# An antibody Fv against a peptidase S24/S26 domain protein

The target is a peptidase S24/S26A/S26B/S26C domain-containing protein: MGWANHAIEALSEGRAAVVKPHGGSMRPKVESGATVTLEPTTVNEVQVGDIVLCRVKGNVMLHLVKALRGSDDKRSALIGNNVGRINGWTRTIYGRVVEVRNP

The starting Fv is: VH: EVQLVQSGAEVKKPGASVKVSCKASGYTFTDYFMHWVRQAPGQGLEWIGYIIPEVGKATYRRKFQGRVTMTADTSTSTVYMELSSLRSEDTAVYYCARQGHLDDDPGLGYWGQGTLVTVSS VL: DVQVTQSPSSLSASVGDRVTITCRSSQSISKYRINNYLSWYLHKPGKAPQLLIYEASNRASGVPDRFSGSGSGTDFTLTISSLQPEDFATYYCQQYRGESLTFGQGTKVEIK

Predicted complex (target, then binder):
Amino acid sequence: MGWANHAIEALSEGRAAVVKPHGGSMRPKVESGATVTLEPTTVNEVQVGDIVLCRVKGNVMLHLVKALRGSDDKRSALIGNNVGRINGWTRTIYGRVVEVRNP
Amino acid sequence: EVQLVQSGAEVKKPGASVKVSCKASGYTFTDYFMHWVRQAPGQGLEWIGYIIPEVGKATYRRKFQGRVTMTADTSTSTVYMELSSLRSEDTAVYYCARQGHLDDDPGLGYWGQGTLVTVSS
Amino acid sequence: DVQVTQSPSSLSASVGDRVTITCRSSQSISKYRINNYLSWYLHKPGKAPQLLIYEASNRASGVPDRFSGSGSGTDFTLTISSLQPEDFATYYCQQYRGESLTFGQGTKVEIK
């Protein structure tokens, strides 16, 4: 869980962040040797299909926005993988992936 | 144990509708998409679409858009697929299917037993 | 929709043969140049399809070592290193890059 602390801090202060996700602890489709660039965003700005650094049920993850509900301070995003699994709803979104680079 | 149990075979006339059910057990129903796939006689597998039961949102393959409706009933852990304006080429075995348990396993690892829908005049 | 096309449509082989099936997509199905959104299935009449390979190269649980997958971008391959009697079936590739899934037309592997 600490792997993303610097990114969360940077994104919360409005700065871009770069992470290299650990093995199977994060989103499996962006793994091993990938360099991931994030820019700050909020649950009000994200769209379905965005890959986001977020917190769902206490767990930090880099997963997809699958659905959106509510408006303003009630807005939340449903987080899941591409076509099969749902992690849950959250309002805690730190950043959006804008670039992934192979090792 | 994950199980997907589908409703029985159907015979329909052209122009009618059919509604196939898929009852899920052995897992948290709202944690997974449910996909539908069919196979017509002598043909390959054809993906129809999926539904996200948590929100009732479905995505359909373009060729089925306007003829297919998928719904989910979370109280019974059941997904339904309704296909309208049936044609003879809709004769097929229809399967519901779910992703496997692994977070990084996007393949359809669990399948219902299939439901034969026959459309004949 | 991304379309996938298999080659060959059918083949005849003997037990022990090495079998190679290819799958080509109409556009790249690799996301971020490292994710390959392609699966392979085995299907026998009267049975539900069986997942063999996911993410182009990973064997599903319980799938024998003789099945292997490779490829990226638009070109993918399923290889059966030594065909067994239970391997005579129809094989499908399937892409899942977006929210639309597409199966290939199938490759029927028949006994020679």

The site on the target includes a loop from Asn81 to Ile86, strand residues such as Lys66, Ala67, Leu78 and Trp89, a loop around Arg27, Pro28 and Lys29, and the C-terminal stretch near Val100. Antibody residues are labeled heavy or light and numbered sequentially along each chain; all others belong to the target. The structures are models, so every effect on binding is predicted rather than measured.

## Heavy CDR-H3, CDR-H1 and the Asn81 loop

The first mutant, heavy p.Gln99Val with heavy p.Pro106Tyr, is a far better predicted binder than the start, which cannot be placed reliably on the target. Heavy Val99 rests against Gly84, and heavy Tyr106 lies across Arg27, Pro28 and Asn81. A compact side chain may fit well beside the glycine, and removing proline may free CDR-H3, but the effects cannot be separated. This becomes the running best.

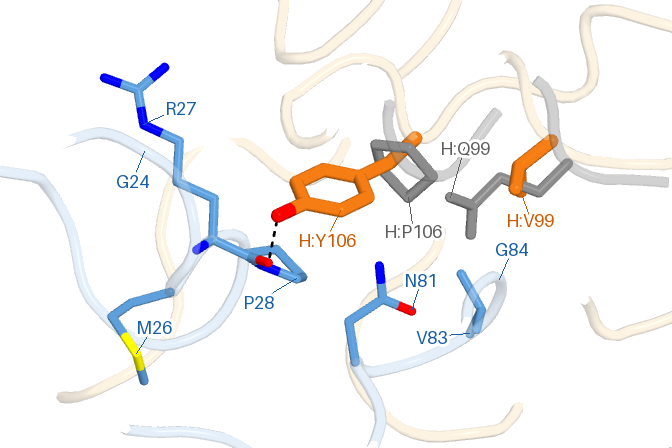
Heavy p.Pro106Tyr and p.Gln99Val, with old side chains gray, new ones orange, and target residues including Arg27, Pro28, Asn81 and Gly84 blue. Throughout, dashed lines are the polar contacts of just the one model drawn; the text follows the consensus of the predictions, so the two can differ.

Combining heavy p.Phe33Arg with light p.Arg97Thr gives a far poorer predicted binder, with no dependable pose. Heavy Phe33 normally covers Lys66 and Asn82 through Ile86, while light Arg97 has no consistent partner. The likelier problem is a positive charge placed near target Lys66 and Arg85.

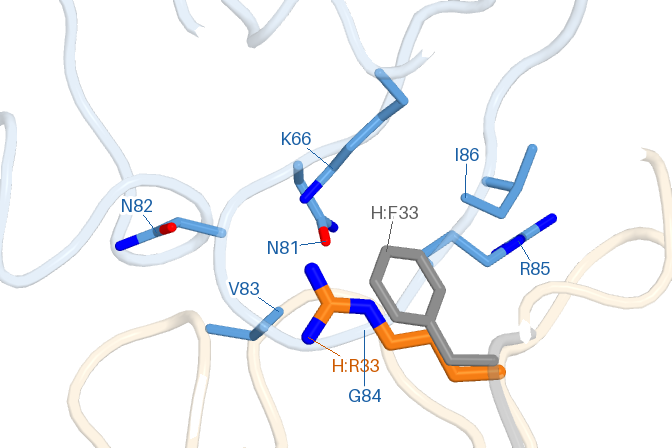
Heavy p.Phe33Arg beside target Lys66 and Asn81 through Ile86.

With heavy p.Phe33Lys, heavy p.Val55Thr and light p.Tyr32Arg, the Fv is again a far poorer predicted binder, and its placement is uncertain. The same repulsion could apply. However, this mutant also alters heavy Val55, which sits against Ala67, Leu78 and Trp89, and light Tyr32, which hydrogen-bonds to the Val100 backbone.

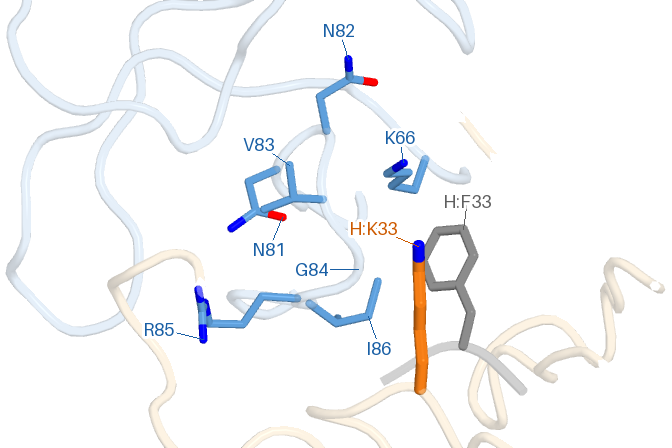
Heavy p.Phe33Lys near target Lys66, Gly84 and Arg85.

Heavy p.Phe33Asp, light p.Arg33Ala and light p.Tyr37Glu leave predicted binding about level with the running best. Heavy Asp33 keeps the backbone hydrogen bond to Gly84 and trades aromatic packing for a salt bridge to Lys66. Light Arg33 has only glancing contacts to lose, whereas replacing light Tyr37 removes a hydrogen bond to Pro28. New salt bridges, including one from light Glu55 to target Lys29, may offset the losses. None of these substitutions is kept.

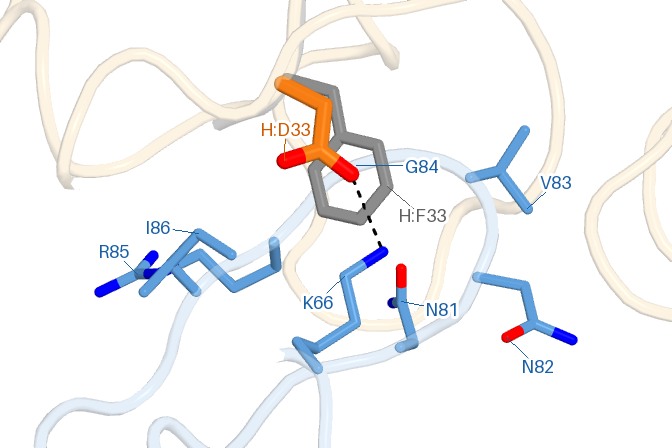
Heavy p.Phe33Asp with target Lys66 and the Asn81 loop.

## The CDR1 loops of both chains

The mutant carrying heavy p.His35Phe, light p.Tyr32Arg and light p.Asn58Asp is a far poorer predicted binder and has no credible docking. Phenylalanine cannot reproduce the hydrogen bond from heavy His35 to the Val83 backbone, which may be the main cost. The light Tyr32 ring against Val100 also goes, while light Asn58 only grazes Arg27 to begin with.

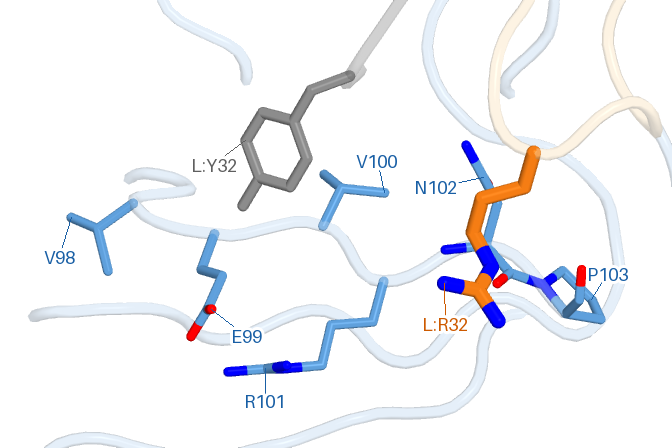
Light p.Tyr32Arg, laid onto the earlier pose, near target Val100 and Asn102.

Heavy p.Tyr106Asp, light p.Tyr32Arg and light p.Glu99Tyr yield a comparable predicted binder, so the running best stands. Heavy 106 gives up its packing, light 32 leaves Val100, and light 99 stays peripheral, while heavy His35 gains packing against Val83. Light Arg32 is tolerable here, which suggests it is not the sole problem in the earlier mutants carrying it.

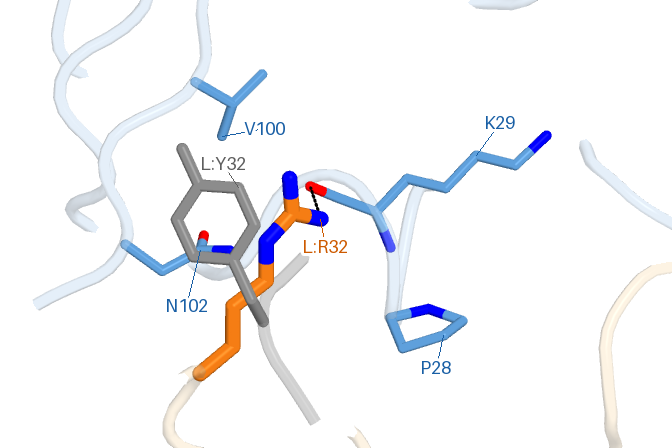
Light p.Tyr32Arg near target Lys29, Val100 and Asn102, with the old binder laid onto the new pose.

Together, heavy p.Asp31Tyr, p.Tyr32Leu and p.Lys57Glu make a far poorer predicted binder that lacks a settled pose. In the running best, heavy Asp31 pairs backbone to backbone with Ile86, and heavy Tyr32 leans on Arg85. Heavy Lys57 hardly reaches the target, so a disturbed CDR-H1 is the more plausible cause.

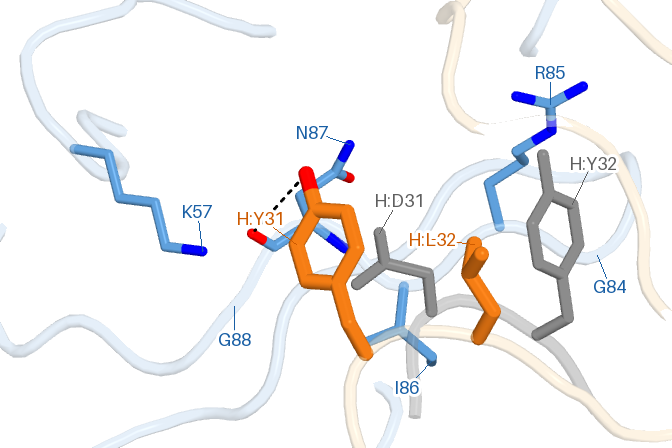
Heavy p.Asp31Tyr and p.Tyr32Leu alongside target Arg85 and Ile86.

## The Leu78 patch and the Arg27 loop

Heavy p.Val55Leu, light p.Tyr32His and light p.Glu55Pro produce a better predicted binder, and all three enter the running best. The contacts explain this poorly. Heavy Leu55 keeps Ala67 and Leu78 but loses Trp89, light His32 lets go of Val100, and light Pro55 forfeits a salt bridge to Arg27. Elsewhere, heavy Phe33 loses Lys66, while light Tyr96 gains packing and a hydrogen bond with Asn82 that might compensate.

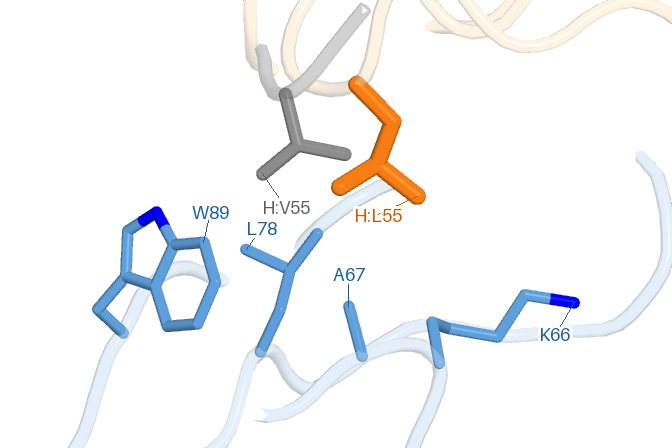
Heavy p.Val55Leu facing target Ala67, Leu78 and Trp89.

Pairing heavy p.Tyr32Glu with heavy p.Tyr106Gln results in a far poorer predicted binder whose position is unresolved. Two rings go at once: heavy Tyr32 against Arg85, and heavy Tyr106, which now hydrogen-bonds to the backbones of Gly24 and Arg27. Offering Arg85 an opposite charge is apparently not enough.

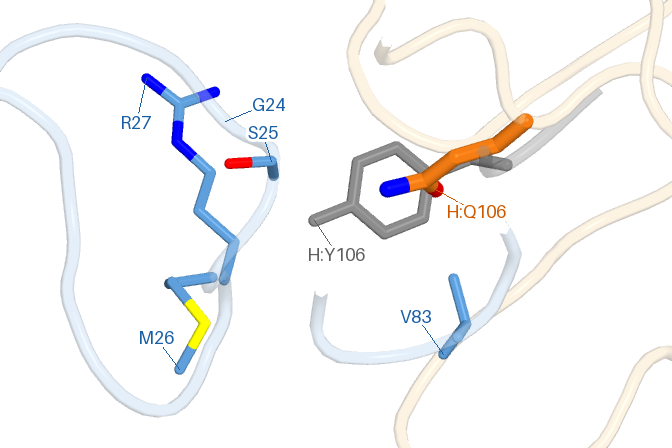
Heavy p.Tyr106Gln beside target Gly24 through Arg27.

The combination of heavy p.Leu55Val, heavy p.Asp105Ser and light p.His32Tyr is neither a better nor a poorer predicted binder, and is not retained. Heavy Val55 recovers Trp89, heavy Phe33 recovers Lys66, and light Tyr32 meets Lys29. These gains may be canceled by lost hydrogen bonds from heavy Asp105 to Asn81 and from light Tyr96 to Asn82.

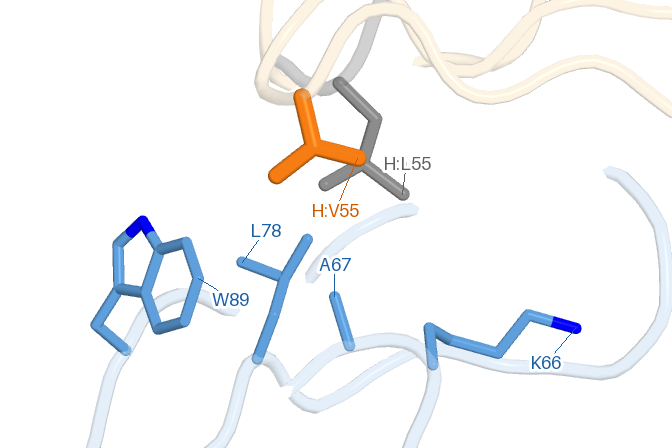
Heavy p.Leu55Val among target Lys66, Ala67, Leu78 and Trp89.

Introducing heavy p.Asp31Glu, heavy p.Leu55Asp and light p.Tyr37Phe makes the Fv a far poorer predicted binder, without a trustworthy pose. Heavy 31 meets Ile86 through its backbone, and light 37 retains a ring that could still meet Arg27 and Pro28. The harshest change chemically is heavy Asp55, a carboxylate where leucine covers nonpolar Ala67 and Leu78.

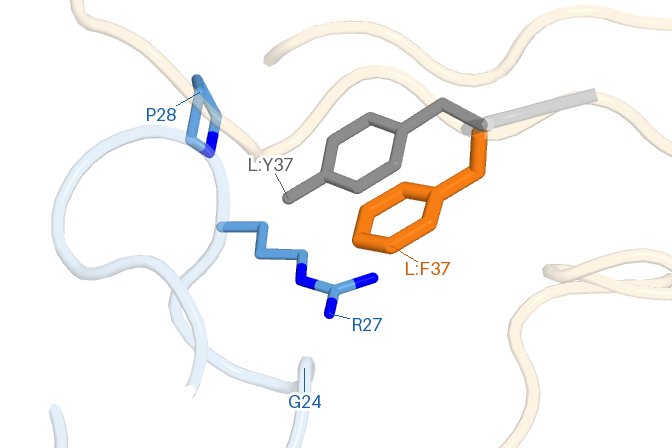
Light p.Tyr37Phe, laid onto the earlier pose, by target Gly24, Arg27 and Pro28.

Heavy p.Leu55Thr plus heavy p.Tyr106Asp is a poorer predicted binder than the running best. Heavy Thr55 only brushes Ala67 and Leu78, consistent with that patch preferring hydrocarbon. Heavy Asp106 also loses the tyrosine's bonds to Gly24 and Arg27, and light Tyr96 loses its bond to Asn82.

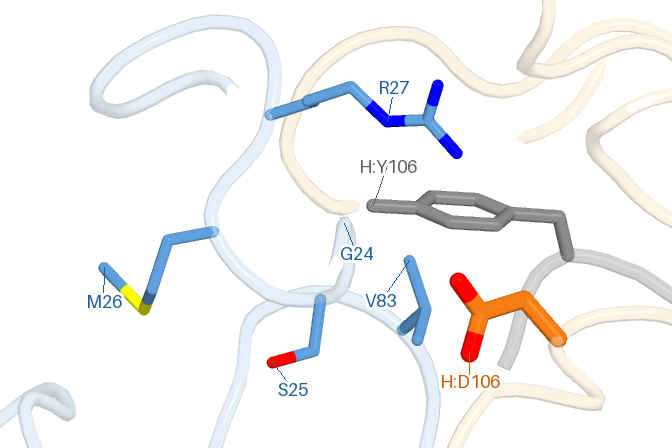
Heavy p.Tyr106Asp with target Gly24, Arg27 and Val83.

Next, heavy p.Tyr32Lys and heavy p.Tyr106Glu give a far poorer predicted binder with no clear placement. The rings against Arg85 and Arg27 are again both removed, and heavy Lys32 may additionally repel target Arg85.

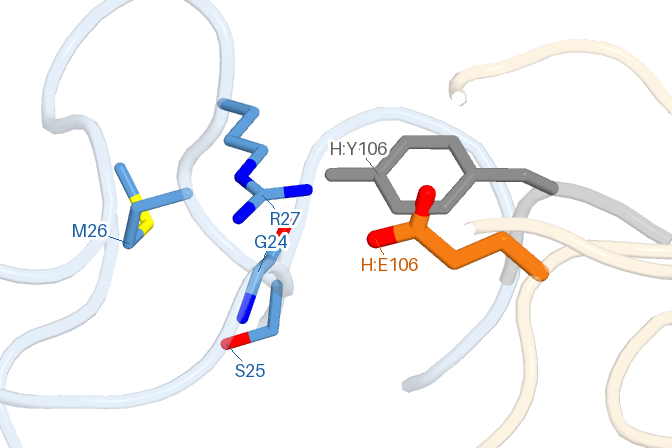
Heavy p.Tyr106Glu, laid onto the earlier pose, next to target Gly24 through Arg27.

## Heavy CDR-H1 and CDR-H2 around Ile86 and Trp89

An Fv with heavy p.Phe33Leu, heavy p.Glu54Asp and light p.Asn35Ser is a poorer predicted binder. Heavy Leu33 holds the Gly84 backbone bond but no longer reaches Asn82 or Arg85. Heavy Asp54 still bonds to Trp89 but falls short of Leu78, and light Ser35 drops a faint contact with Glu31. Neighboring packing on Ile86 and Ala67 also goes, so smaller side chains seem to loosen the interface, despite a new bond from light Arg33 to target Pro103.

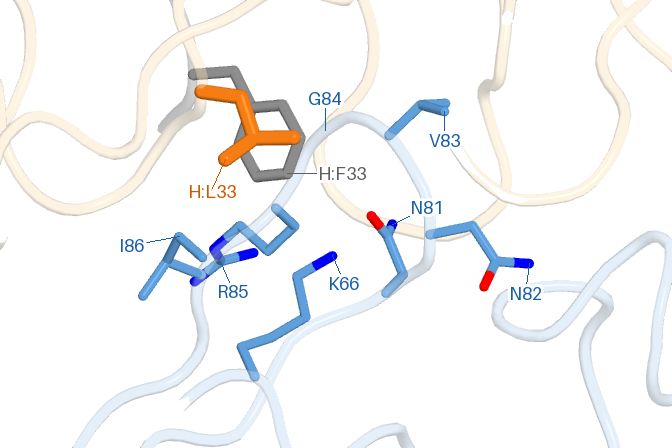
Heavy p.Phe33Leu against target Asn82 through Ile86.

With heavy p.Leu55Val, heavy p.Tyr106Asp and light p.His32Tyr, the mutant is a better predicted binder and becomes the running best. The pose shifts: heavy Val55 regains Trp89, light Tyr32 settles against Ile51, Val97 and Val100, and heavy His35 packs against Val83. Light Tyr37 moves from Arg27 to Lys29, which heavy Asp106 only skims. The same valine and tyrosine bring no net gain alongside heavy p.Asp105Ser, so the benefit probably depends on the combination, perhaps because the smaller residue at heavy 106 permits the shift.

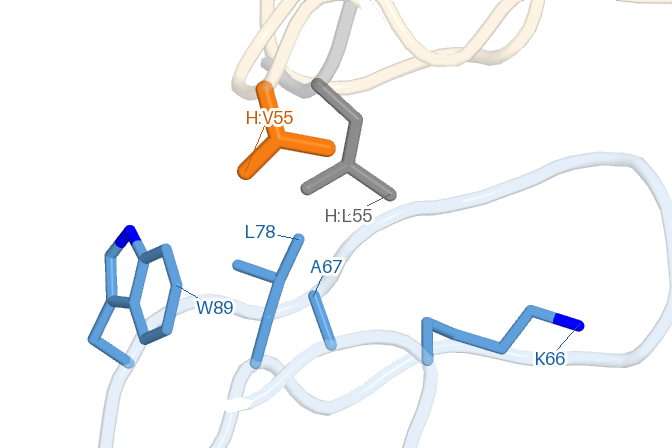
Heavy p.Leu55Val at target Ala67, Leu78 and Trp89.

Heavy p.Ile52Glu, p.Glu54Tyr and p.Leu102Gln amount to a far poorer predicted binder, with no convincing complex. Heavy Ile52 normally lies against Lys66 and Ile86, and heavy Glu54 contacts Leu78 and hydrogen-bonds to Trp89. Adding charge at the former and bulk at the latter probably matters more than changing heavy Leu102, which scarcely meets Arg85.

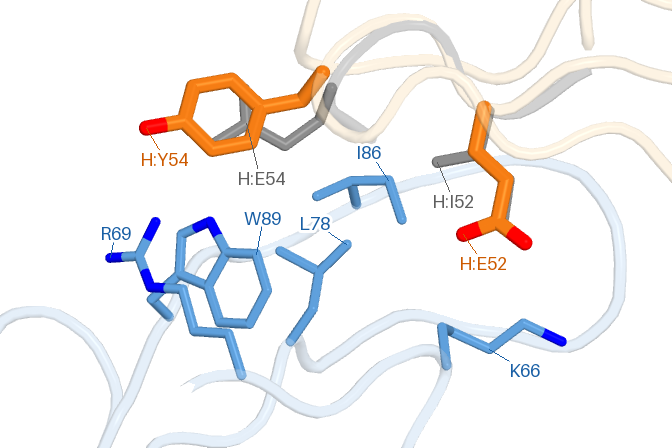
Heavy p.Glu54Tyr and p.Ile52Glu, laid onto the earlier pose, near target Lys66, Leu78, Ile86 and Trp89.

Carrying heavy p.Asp31Gln, heavy p.Tyr32Leu and light p.Tyr37Lys, the next mutant is a far poorer predicted binder. The heavy positions keep their contacts with Ile86 and Arg85. Light Lys37, however, lies against Arg27, losing the packing on Pro28 and Lys29 and the bond to the Lys29 backbone. A cation replacing a ring beside this basic loop is the likeliest explanation, though it is not isolated.

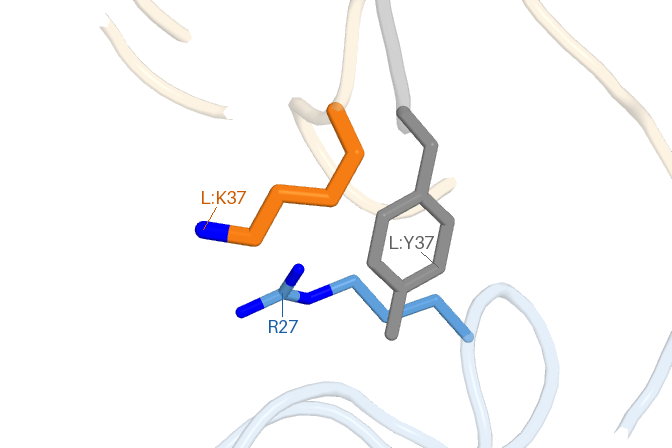
Light p.Tyr37Lys by target Arg27, with the old binder laid onto the new pose.

Heavy p.Phe33Val, heavy p.Ile52Arg and light p.Glu99Tyr give a far poorer predicted binder that docks differently. Heavy Val33 contacts target Lys57 through Asn59, heavy Arg52 bonds to Asn59, and light Tyr99 reaches the target's N-terminus. Losing both hydrophobic side chains over Ile86 plausibly releases the original site.

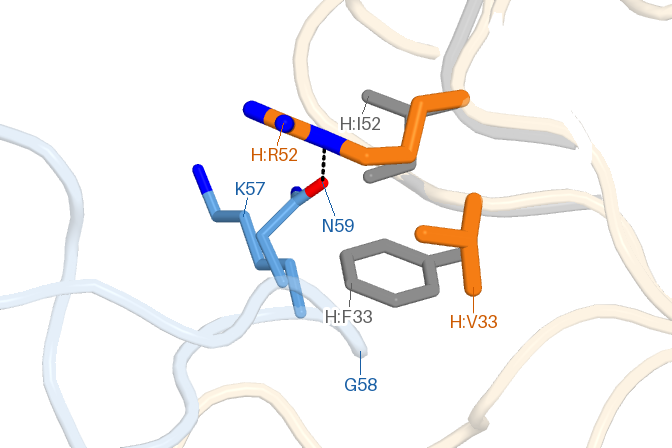
Heavy p.Phe33Val and p.Ile52Arg near target Lys57, Gly58 and Asn59, with the old binder laid onto the new pose.

## The whole interface

The overall best is the mutant made with heavy p.Leu55Val, heavy p.Tyr106Asp and light p.His32Tyr. Two of these restore starting residues, so its net substitutions are heavy p.Gln99Val, heavy p.Pro106Asp and light p.Glu55Pro. It is a far better predicted binder than the start, with an interface modeled at moderate confidence.

Its sequence is: VH: EVQLVQSGAEVKKPGASVKVSCKASGYTFTDYFMHWVRQAPGQGLEWIGYIIPEVGKATYRRKFQGRVTMTADTSTSTVYMELSSLRSEDTAVYYCARVGHLDDDDGLGYWGQGTLVTVSS VL: DVQVTQSPSSLSASVGDRVTITCRSSQSISKYRINNYLSWYLHKPGKAPQLLIYPASNRASGVPDRFSGSGSGTDFTLTISSLQPEDFATYYCQQYRGESLTFGQGTKVEIK

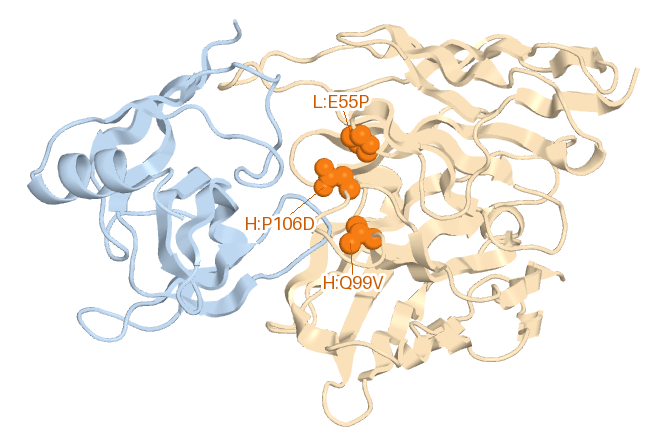
The final complex, with the target pale blue, the binder pale orange and side chains that differ from the start as orange spheres.

The predictions favor a close fit around target Asn82 through Ile86. Heavy 31 and 33 supply backbone hydrogen bonds, heavy His35 bonds to Val83, and heavy Tyr32, Phe33, Tyr50, Ile52 and Val99 pack around the loop with light Tyr96 and Leu101. Phenylalanine gives the broadest coverage at heavy 33, although aspartate is tolerated in one combination.

On either side, they favor valine or leucine at heavy 55 against the Leu78 patch, glutamate at heavy 54 for Trp89, and tyrosine at light 37 against Pro28. Heavy 106 and light 32 are more adaptable, with aspartate and tyrosine, respectively, in the best combination.

Since every mutant carries several substitutions, the warnings are inferences. The models argue against positive charge at heavy 32, 33 or 52 or light 37, all of which face basic target residues. They also discourage polar residues at heavy 52 or 55, removing the heavy Tyr32 ring, and giving up the heavy His35 hydrogen bond.